The target is a TIGR03067 domain-containing protein from Thermodesulfobacteriota. Its binding site is a surface of strands bordered by loops and a short helical stretch, and the binder is a nanobody (VHH).

Target sequence: MAAFMKPKRITLWAIMVFCLALMQMAADAAGAQPANFNVIAGKWARIDGNYTLRVEDVTSQGAANVHYFNPGEIHVAENQISTQEGRIKLFVKLQDKGYPGCTYNLLYYPGQDALAGVYYQAALGQTYNVVFVRK

Starting nanobody: QVQLVETGGGSVQAGDSLTLSCAASERISNFDFLGWYRQVPGKEREPVAALKVSNGNTNYADSVEGRFTISRDNAKNTMYLRMSSLKPEDTAVYYCAAFTLLRGVDLKSYWGQGTQVTVSS

In silico complex, binder last:
Amino acid sequence: MAAFMKPKRITLWAIMVFCLALMQMAADAAGAQPANFNVIAGKWARIDGNYTLRVEDVTSQGAANVHYFNPGEIHVAENQISTQEGRIKLFVKLQDKGYPGCTYNLLYYPGQDALAGVYYQAALGQTYNVVFVRK
Amino acid sequence: QVQLVETGGGSVQAGDSLTLSCAASERISNFDFLGWYRQVPGKEREPVAALKVSNGNTNYADSVEGRFTISRDNAKNTMYLRMSSLKPEDTAVYYCAAFTLLRGVDLKSYWGQGTQVTVSS
């Protein structure tokens, strides 16, 4: 009968591990809700200039072919689609002369059908609030 | 409390022109962006036109570019959508909108109640 007098610390540890596993499964289930990244596929124009983004070939993993124009093409060094606090986020890093280290960090706003956020102009060390609307 | 009120909707014939107005309860210079949207029943609301308040730059949906013009009158606290060469597919409820982008990460929007535009062939 001594087997039922186990140390409570083992029981607490097992409960904590089980609760962590339940929290992970609940987070995974909630995270399985689609950030349908394909909603940001298309052509986008920045309201305050002649700047466009084209977002093409979007995958469920957040890969895409992103092209940027002012008004001629500026090459994209890297891009990533992800989620931030329940919103779709688009990161774009530019390359080419005059744009080294320039970035966009944009969130998708479904009600406005807009990509909005911050442009970082690395050469000037300045940030700008920007909004892209769908063309 | 920001209020936007659209006027100027109605029924017209294909090829006609129509101008929508949107009166704001505060200065429209207080916003970062102004916009017009439209919605056909059973479809998602779509952007039509946008204007950056600080510099007056505009952008349009491809389906209306060259036919529609967004504008504003700061003295009247009013924004406008001038629609020309109207087509039956322009039939929708039109909404004016105003936006602020707080700290680059918090887009706030204010919406009118909508005005019906009907274009008959």

Residues are numbered sequentially along each chain, not by an antibody scheme. All structures and binding effects here are computed estimates that experiments would need to confirm.

At the start, the binder's CDR1 and CDR2 loops lie near target Ile47 and Asp48, while CDR3 contacts target Tyr109, Gln112, Ala116 and Asn129. Each candidate is built on, and compared with, the best design so far.

## Candidate 1: position 101

The p.Leu101Tyr variant, modelled with the target, is seemingly a weaker binder. In CDR3, leucine touches target Ala116 and Asn129. Tyrosine trades Ala116 for Val131 and a hydrogen bond to the Val130 backbone, while binder Leu107 stops packing against target Gln112. The gains apparently do not repay the losses.

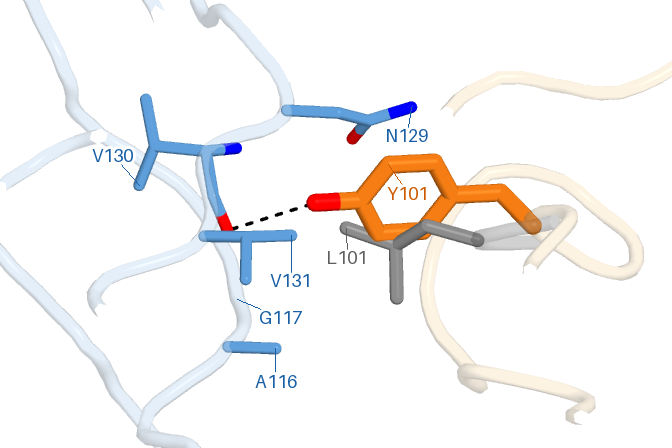
The p.Leu101Tyr site near target Ala116, Asn129 and Val131, with the old side chain gray, the new one orange and target residues blue. In every panel, a dashed line is a polar contact in that particular model; only those that persist from model to model count as bonds in the text.

## Candidate 2: positions 59, 99 and 109

The p.Asn59Ile/p.Phe99Asn/p.Ser109Tyr change is predicted to hurt. In CDR2, Ile59 extends its reach from target Ala45 to Ile47, Val133 and Lys135. However, target Gln112 loses both the packing of binder Phe99 and the hydrogen bond from Ser109, which may matter more. The starting design stays.

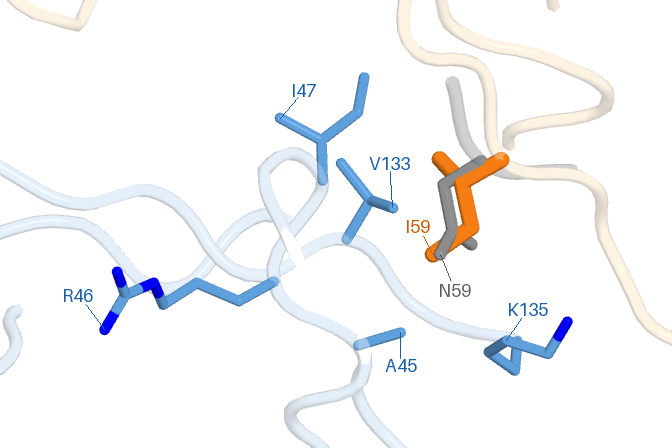
The p.Asn59Ile replacement among target Ala45, Ile47, Val133 and Lys135.

## Candidate 3: positions 57, 101 and 104

Modelling places p.Asn57Phe/p.Leu101Met/p.Gly104Pro far above the best design so far. In CDR2, Phe57 gives up a hydrogen bond to the target Asp48 backbone but lies across Asp48, Gly49 and Asn50, where glycine plausibly leaves room for a flat ring. Met101 keeps target Asn129 and releases Ala116, which binder Leu107 picks up while forming a backbone hydrogen bond to target Gln112. Pro104 has no lasting contact, but may stiffen CDR3. All three replacements carry forward, with their individual shares unresolved.

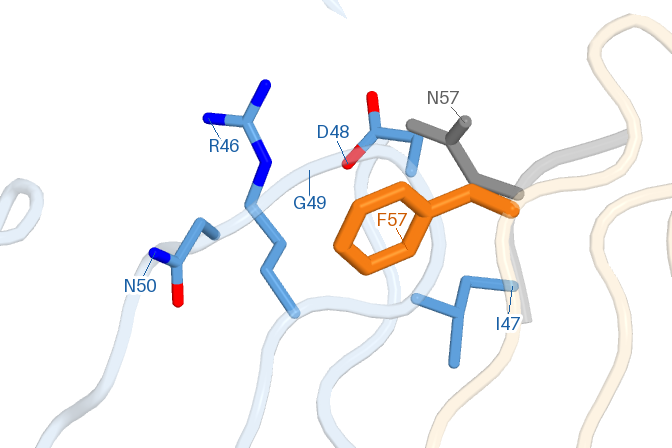
The p.Asn57Phe replacement beside target Asp48, Gly49 and Asn50.

## Candidate 4: position 107

Adding p.Leu107Phe is expected to make binding much weaker. Like leucine, the ring touches target Tyr109, Gln112 and Ala116, but the binder's backbone hydrogen bond to Gln112 disappears. The extra bulk may push the main chain out of position.

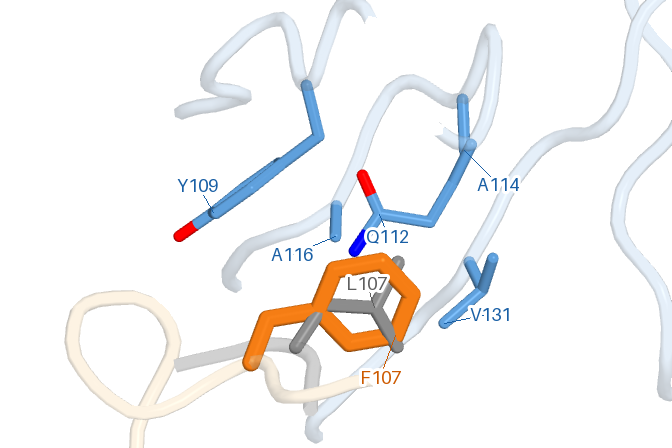
The p.Leu107Phe replacement among target Tyr109, Gln112 and Ala116.

## Candidate 5: position 109

Calculations indicate that p.Ser109Gln strongly disfavors complex formation. Binder Ser109 sits against target Gln112 and hydrogen-bonds to it. Glutamine may be too long here, but the variant cannot be placed reliably, so its contacts are unknown.

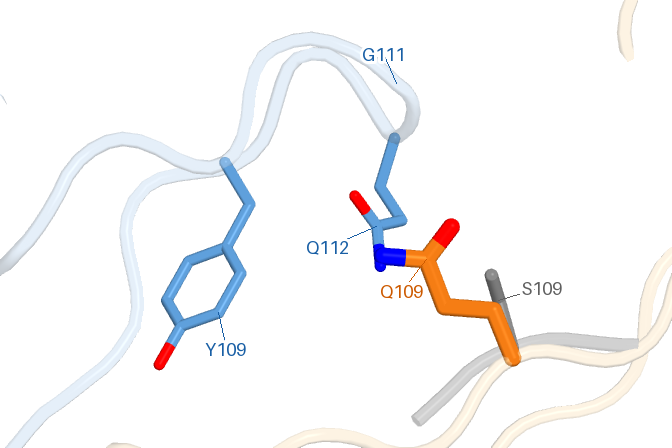
The p.Ser109Gln variant overlaid on the earlier design's pose, near target Tyr109 and Gln112.

## Candidate 6: position 106

The modelled p.Asp106Glu variant appears to bind more weakly. Either acid only grazes target Tyr109. Binder Pro47 loses contact with target Arg134, but the local contacts offer no explanation.

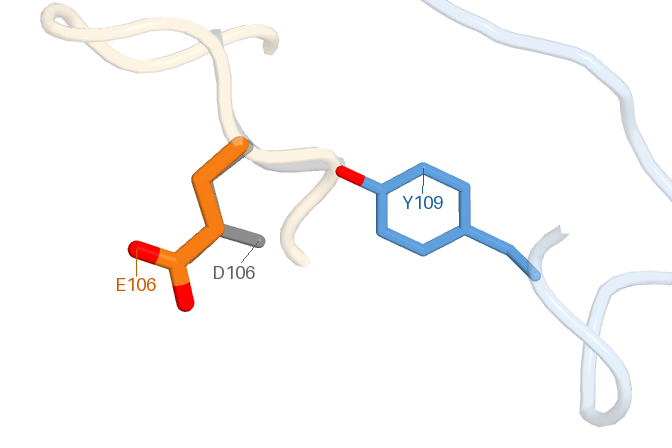
The p.Asp106Glu replacement beside target Tyr109.

## Candidate 7: position 101

The p.Met101Phe change is predicted to hurt badly. The ring keeps target Asn129 and adds Ala116 and Val131, while binder Leu107 loses Ala116 and its backbone hydrogen bond to target Gln112. As in candidate 1, a ring here seems to gain contacts at a neighbor's expense.

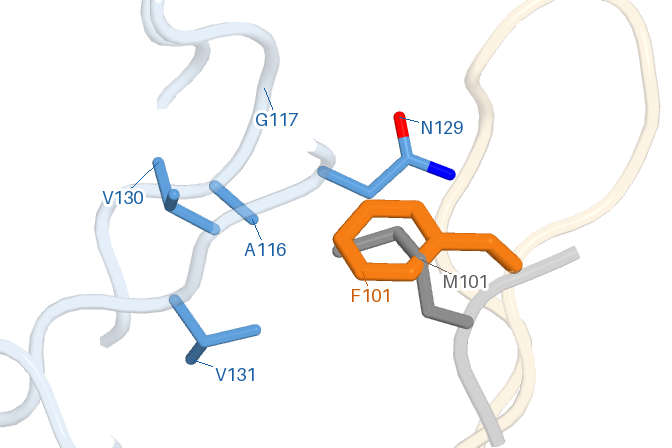
The p.Met101Phe replacement near target Ala116, Asn129 and Val131.

## Candidate 8: position 52

Modelling places p.Lys52Arg below the best design so far. Both CDR2 side chains are positive and rest against target Asp48, so the contacts leave this drop unexplained.

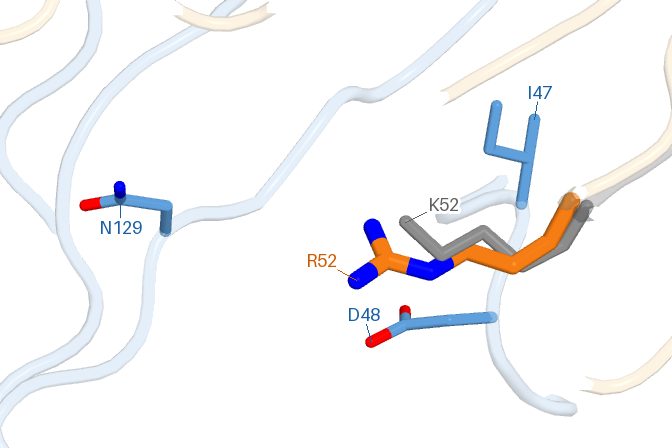
The p.Lys52Arg replacement beside target Ile47 and Asp48.

## Candidate 9: positions 33, 52 and 59

Adding p.Phe33Met/p.Lys52Val/p.Asn59Glu is expected to weaken binding greatly. In CDR1, Met33 keeps target Ile47 but swaps Val131 for Val133. Val52 shifts from target Asp48 to Ile47, and binder Phe57 loses target Asn50. Glu59 replaces glancing contacts with packing against target Ala45 and a salt bridge to Lys135, apparently too little compensation.

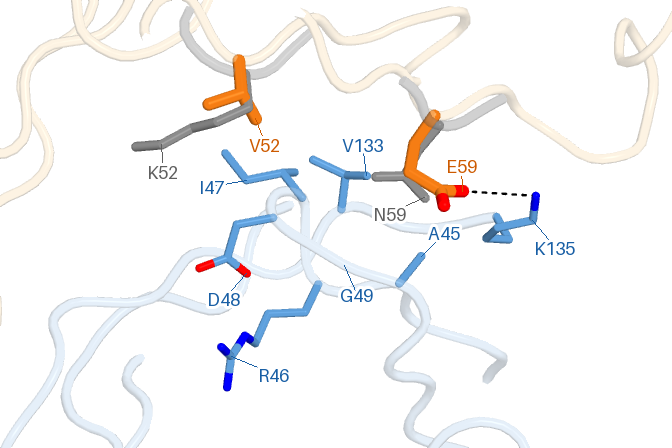
The p.Lys52Val/p.Asn59Glu replacements near target Ala45, Ile47, Asp48 and Lys135.

## Candidate 10: positions 33, 105 and 107

Calculations indicate that p.Phe33Met/p.Val105Ala/p.Leu107Tyr strongly disfavors the complex. Met33 retains target Ile47 and Val131, but the shorter Ala105 no longer reaches target Gly117. Tyr107 loses target Ala116 and bonds to Gln112 through its side chain instead of its backbone. Any of the three could contribute.

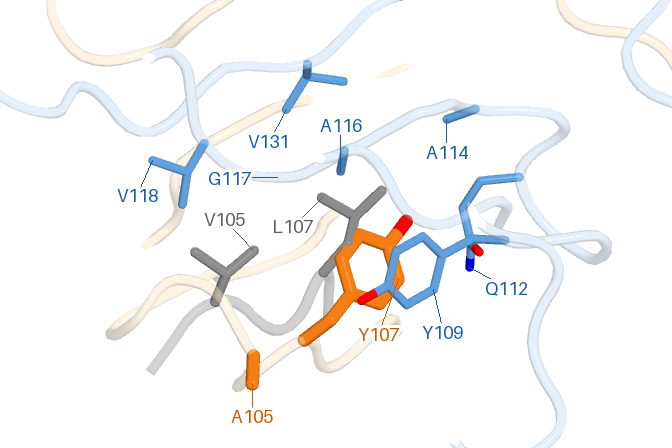
The p.Val105Ala/p.Leu107Tyr replacements near target Tyr109, Gln112, Ala116 and Gly117.

## Candidate 11: position 107

In the modelled complex, p.Leu107His is seemingly a weaker binder. Histidine keeps target Tyr109 but loses Gln112 and Ala116, and binder Val105 and Ser109 also lose packing. A polar ring seems a poor substitute for leucine on this partly nonpolar patch.

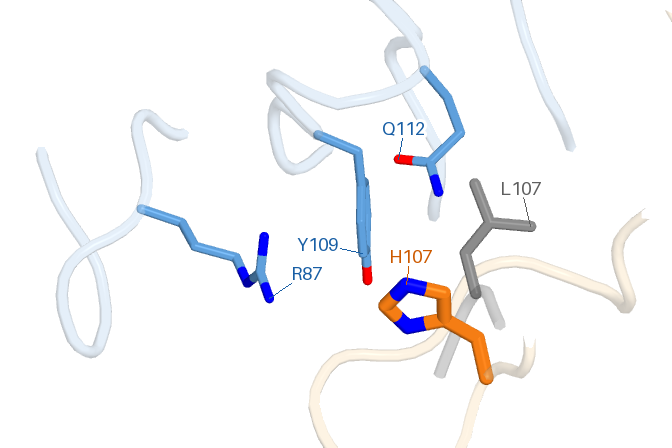
The p.Leu107His site near target Tyr109 and Gln112, with the old binder overlaid on the new pose.

## Candidate 12: positions 101, 107 and 109

The p.Met101Val/p.Leu107Met/p.Ser109Asp change is predicted to hurt severely. All three positions keep their target partners, yet the backbone hydrogen bond from binder residue 107 to target Gln112 vanishes again, and binder Phe57 loses target Asn50. Precise fit may matter even when the partners stay the same.

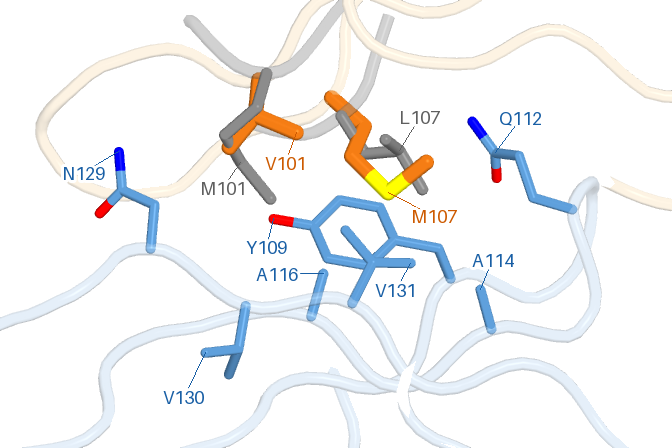
The p.Met101Val/p.Leu107Met replacements near target Tyr109, Gln112, Ala116 and Asn129.

## Candidate 13: position 52

Modelling places p.Lys52Phe above the best design so far. Phenylalanine keeps lysine's contact with target Asp48 and adds Ile47, while binder Asn59 gains a hydrogen bond to the target Arg46 backbone. Covering nonpolar Ile47 seems more useful than holding a positive charge near Asp48. This replacement carries forward.

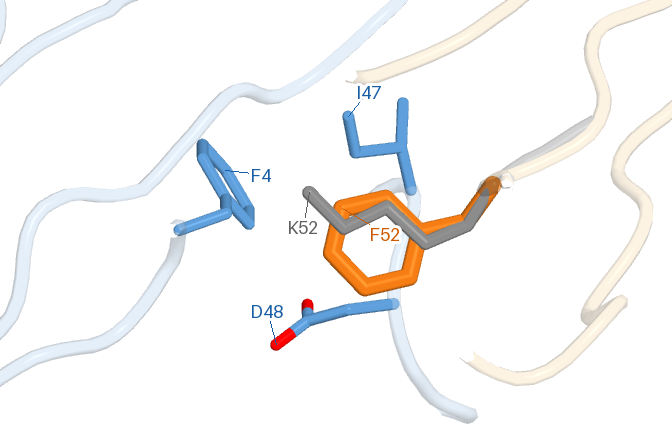
The p.Lys52Phe site near target Ile47 and Asp48, with the old binder overlaid on the new pose.

## Candidate 14: position 103

Adding p.Arg103Ile is expected to leave binding about the same. In CDR3, arginine lies near the similarly charged target Lys8, whereas isoleucine merely brushes target Asn129. The repulsion is perhaps minor, and the replacement is not kept.

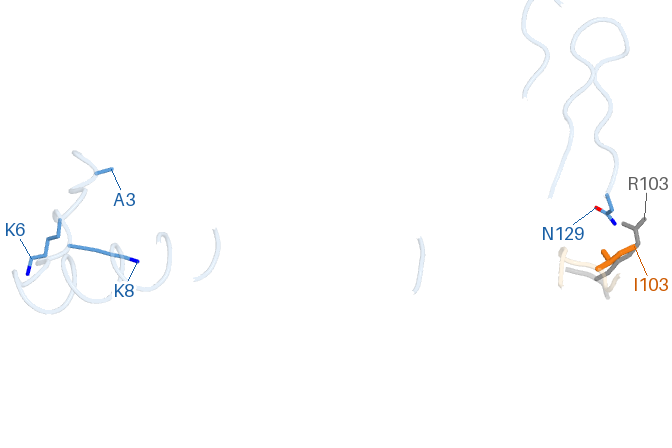
The p.Arg103Ile replacement near target Lys8 and Asn129.

## Candidate 15: position 57

Calculations indicate that p.Phe57Asp strongly disfavors complex formation. Aspartate hydrogen-bonds to the target Gly49 backbone, but forfeits the ring's packing against Gly49 and Asn50 and puts a negative charge beside Asp48. Binder Asn55 also loses its bond to the Asp48 backbone. This suggests the ring matters, though charge repulsion may share the blame.

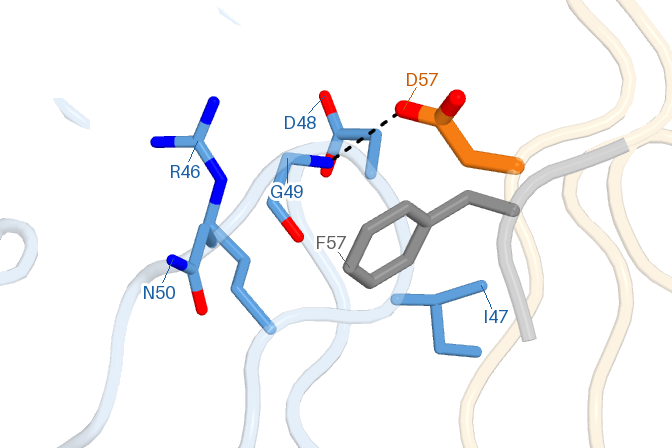
The p.Phe57Asp replacement beside target Asp48, Gly49 and Asn50.

## Candidate 16: positions 59, 101 and 103

The modelled p.Asn59Ile/p.Met101Tyr/p.Arg103Tyr variant is seemingly a far weaker binder. Ile59 adds target Ile47 and Val133 but cannot make asparagine's hydrogen bond to the Arg46 backbone. Tyr101 touches target Val131, as methionine now does, and Tyr103 finds no stable partner. The lost bond and the ring at 101 are both plausible causes.

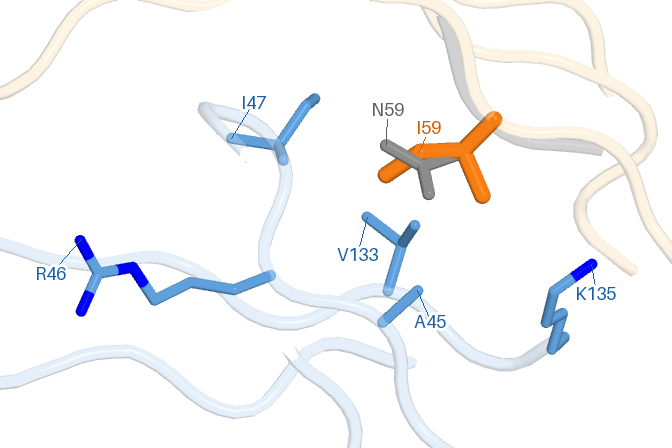
The p.Asn59Ile replacement among target Ala45, Arg46, Ile47 and Val133.

## The resulting design

The best design overall carries p.Lys52Phe/p.Asn57Phe/p.Leu101Met/p.Gly104Pro. It is predicted to bind far better than the start, with a confidently modelled interface.

Final nanobody: QVQLVETGGGSVQAGDSLTLSCAASERISNFDFLGWYRQVPGKEREPVAALFVSNGFTNYADSVEGRFTISRDNAKNTMYLRMSSLKPEDTAVYYCAAFTMLRPVDLKSYWGQGTQVTVSS

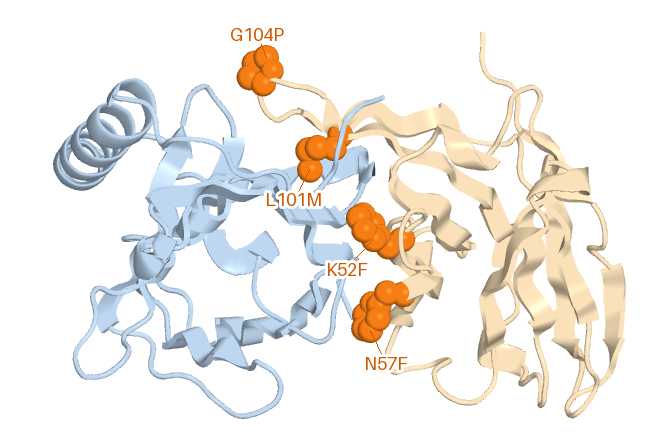
The final complex, with the target pale blue, the binder pale orange and side chains that differ from the start as orange spheres.

For the target loop from Ile47 to Asn50, the predictions favor aromatic cover from binder Phe52 and Phe57, with Asn55 and Asn59 bonding to nearby target backbone. Binder Phe33 spans target Ile47 and Val131. Framework Asp62 and Glu65 form salt bridges with target Lys135, although no candidate tests them.

Around target Gln112, which binder Tyr37 and Phe99 also contact, the predictions favor a close fit: a small hydrogen-bonding serine at binder position 109, leucine at 107 and, nearby, a flexible nonpolar methionine at 101. They argue against rings at 101 or 107, aspartate at 57, and replacements that add contacts at the cost of the Leu107 backbone hydrogen bond to target Gln112.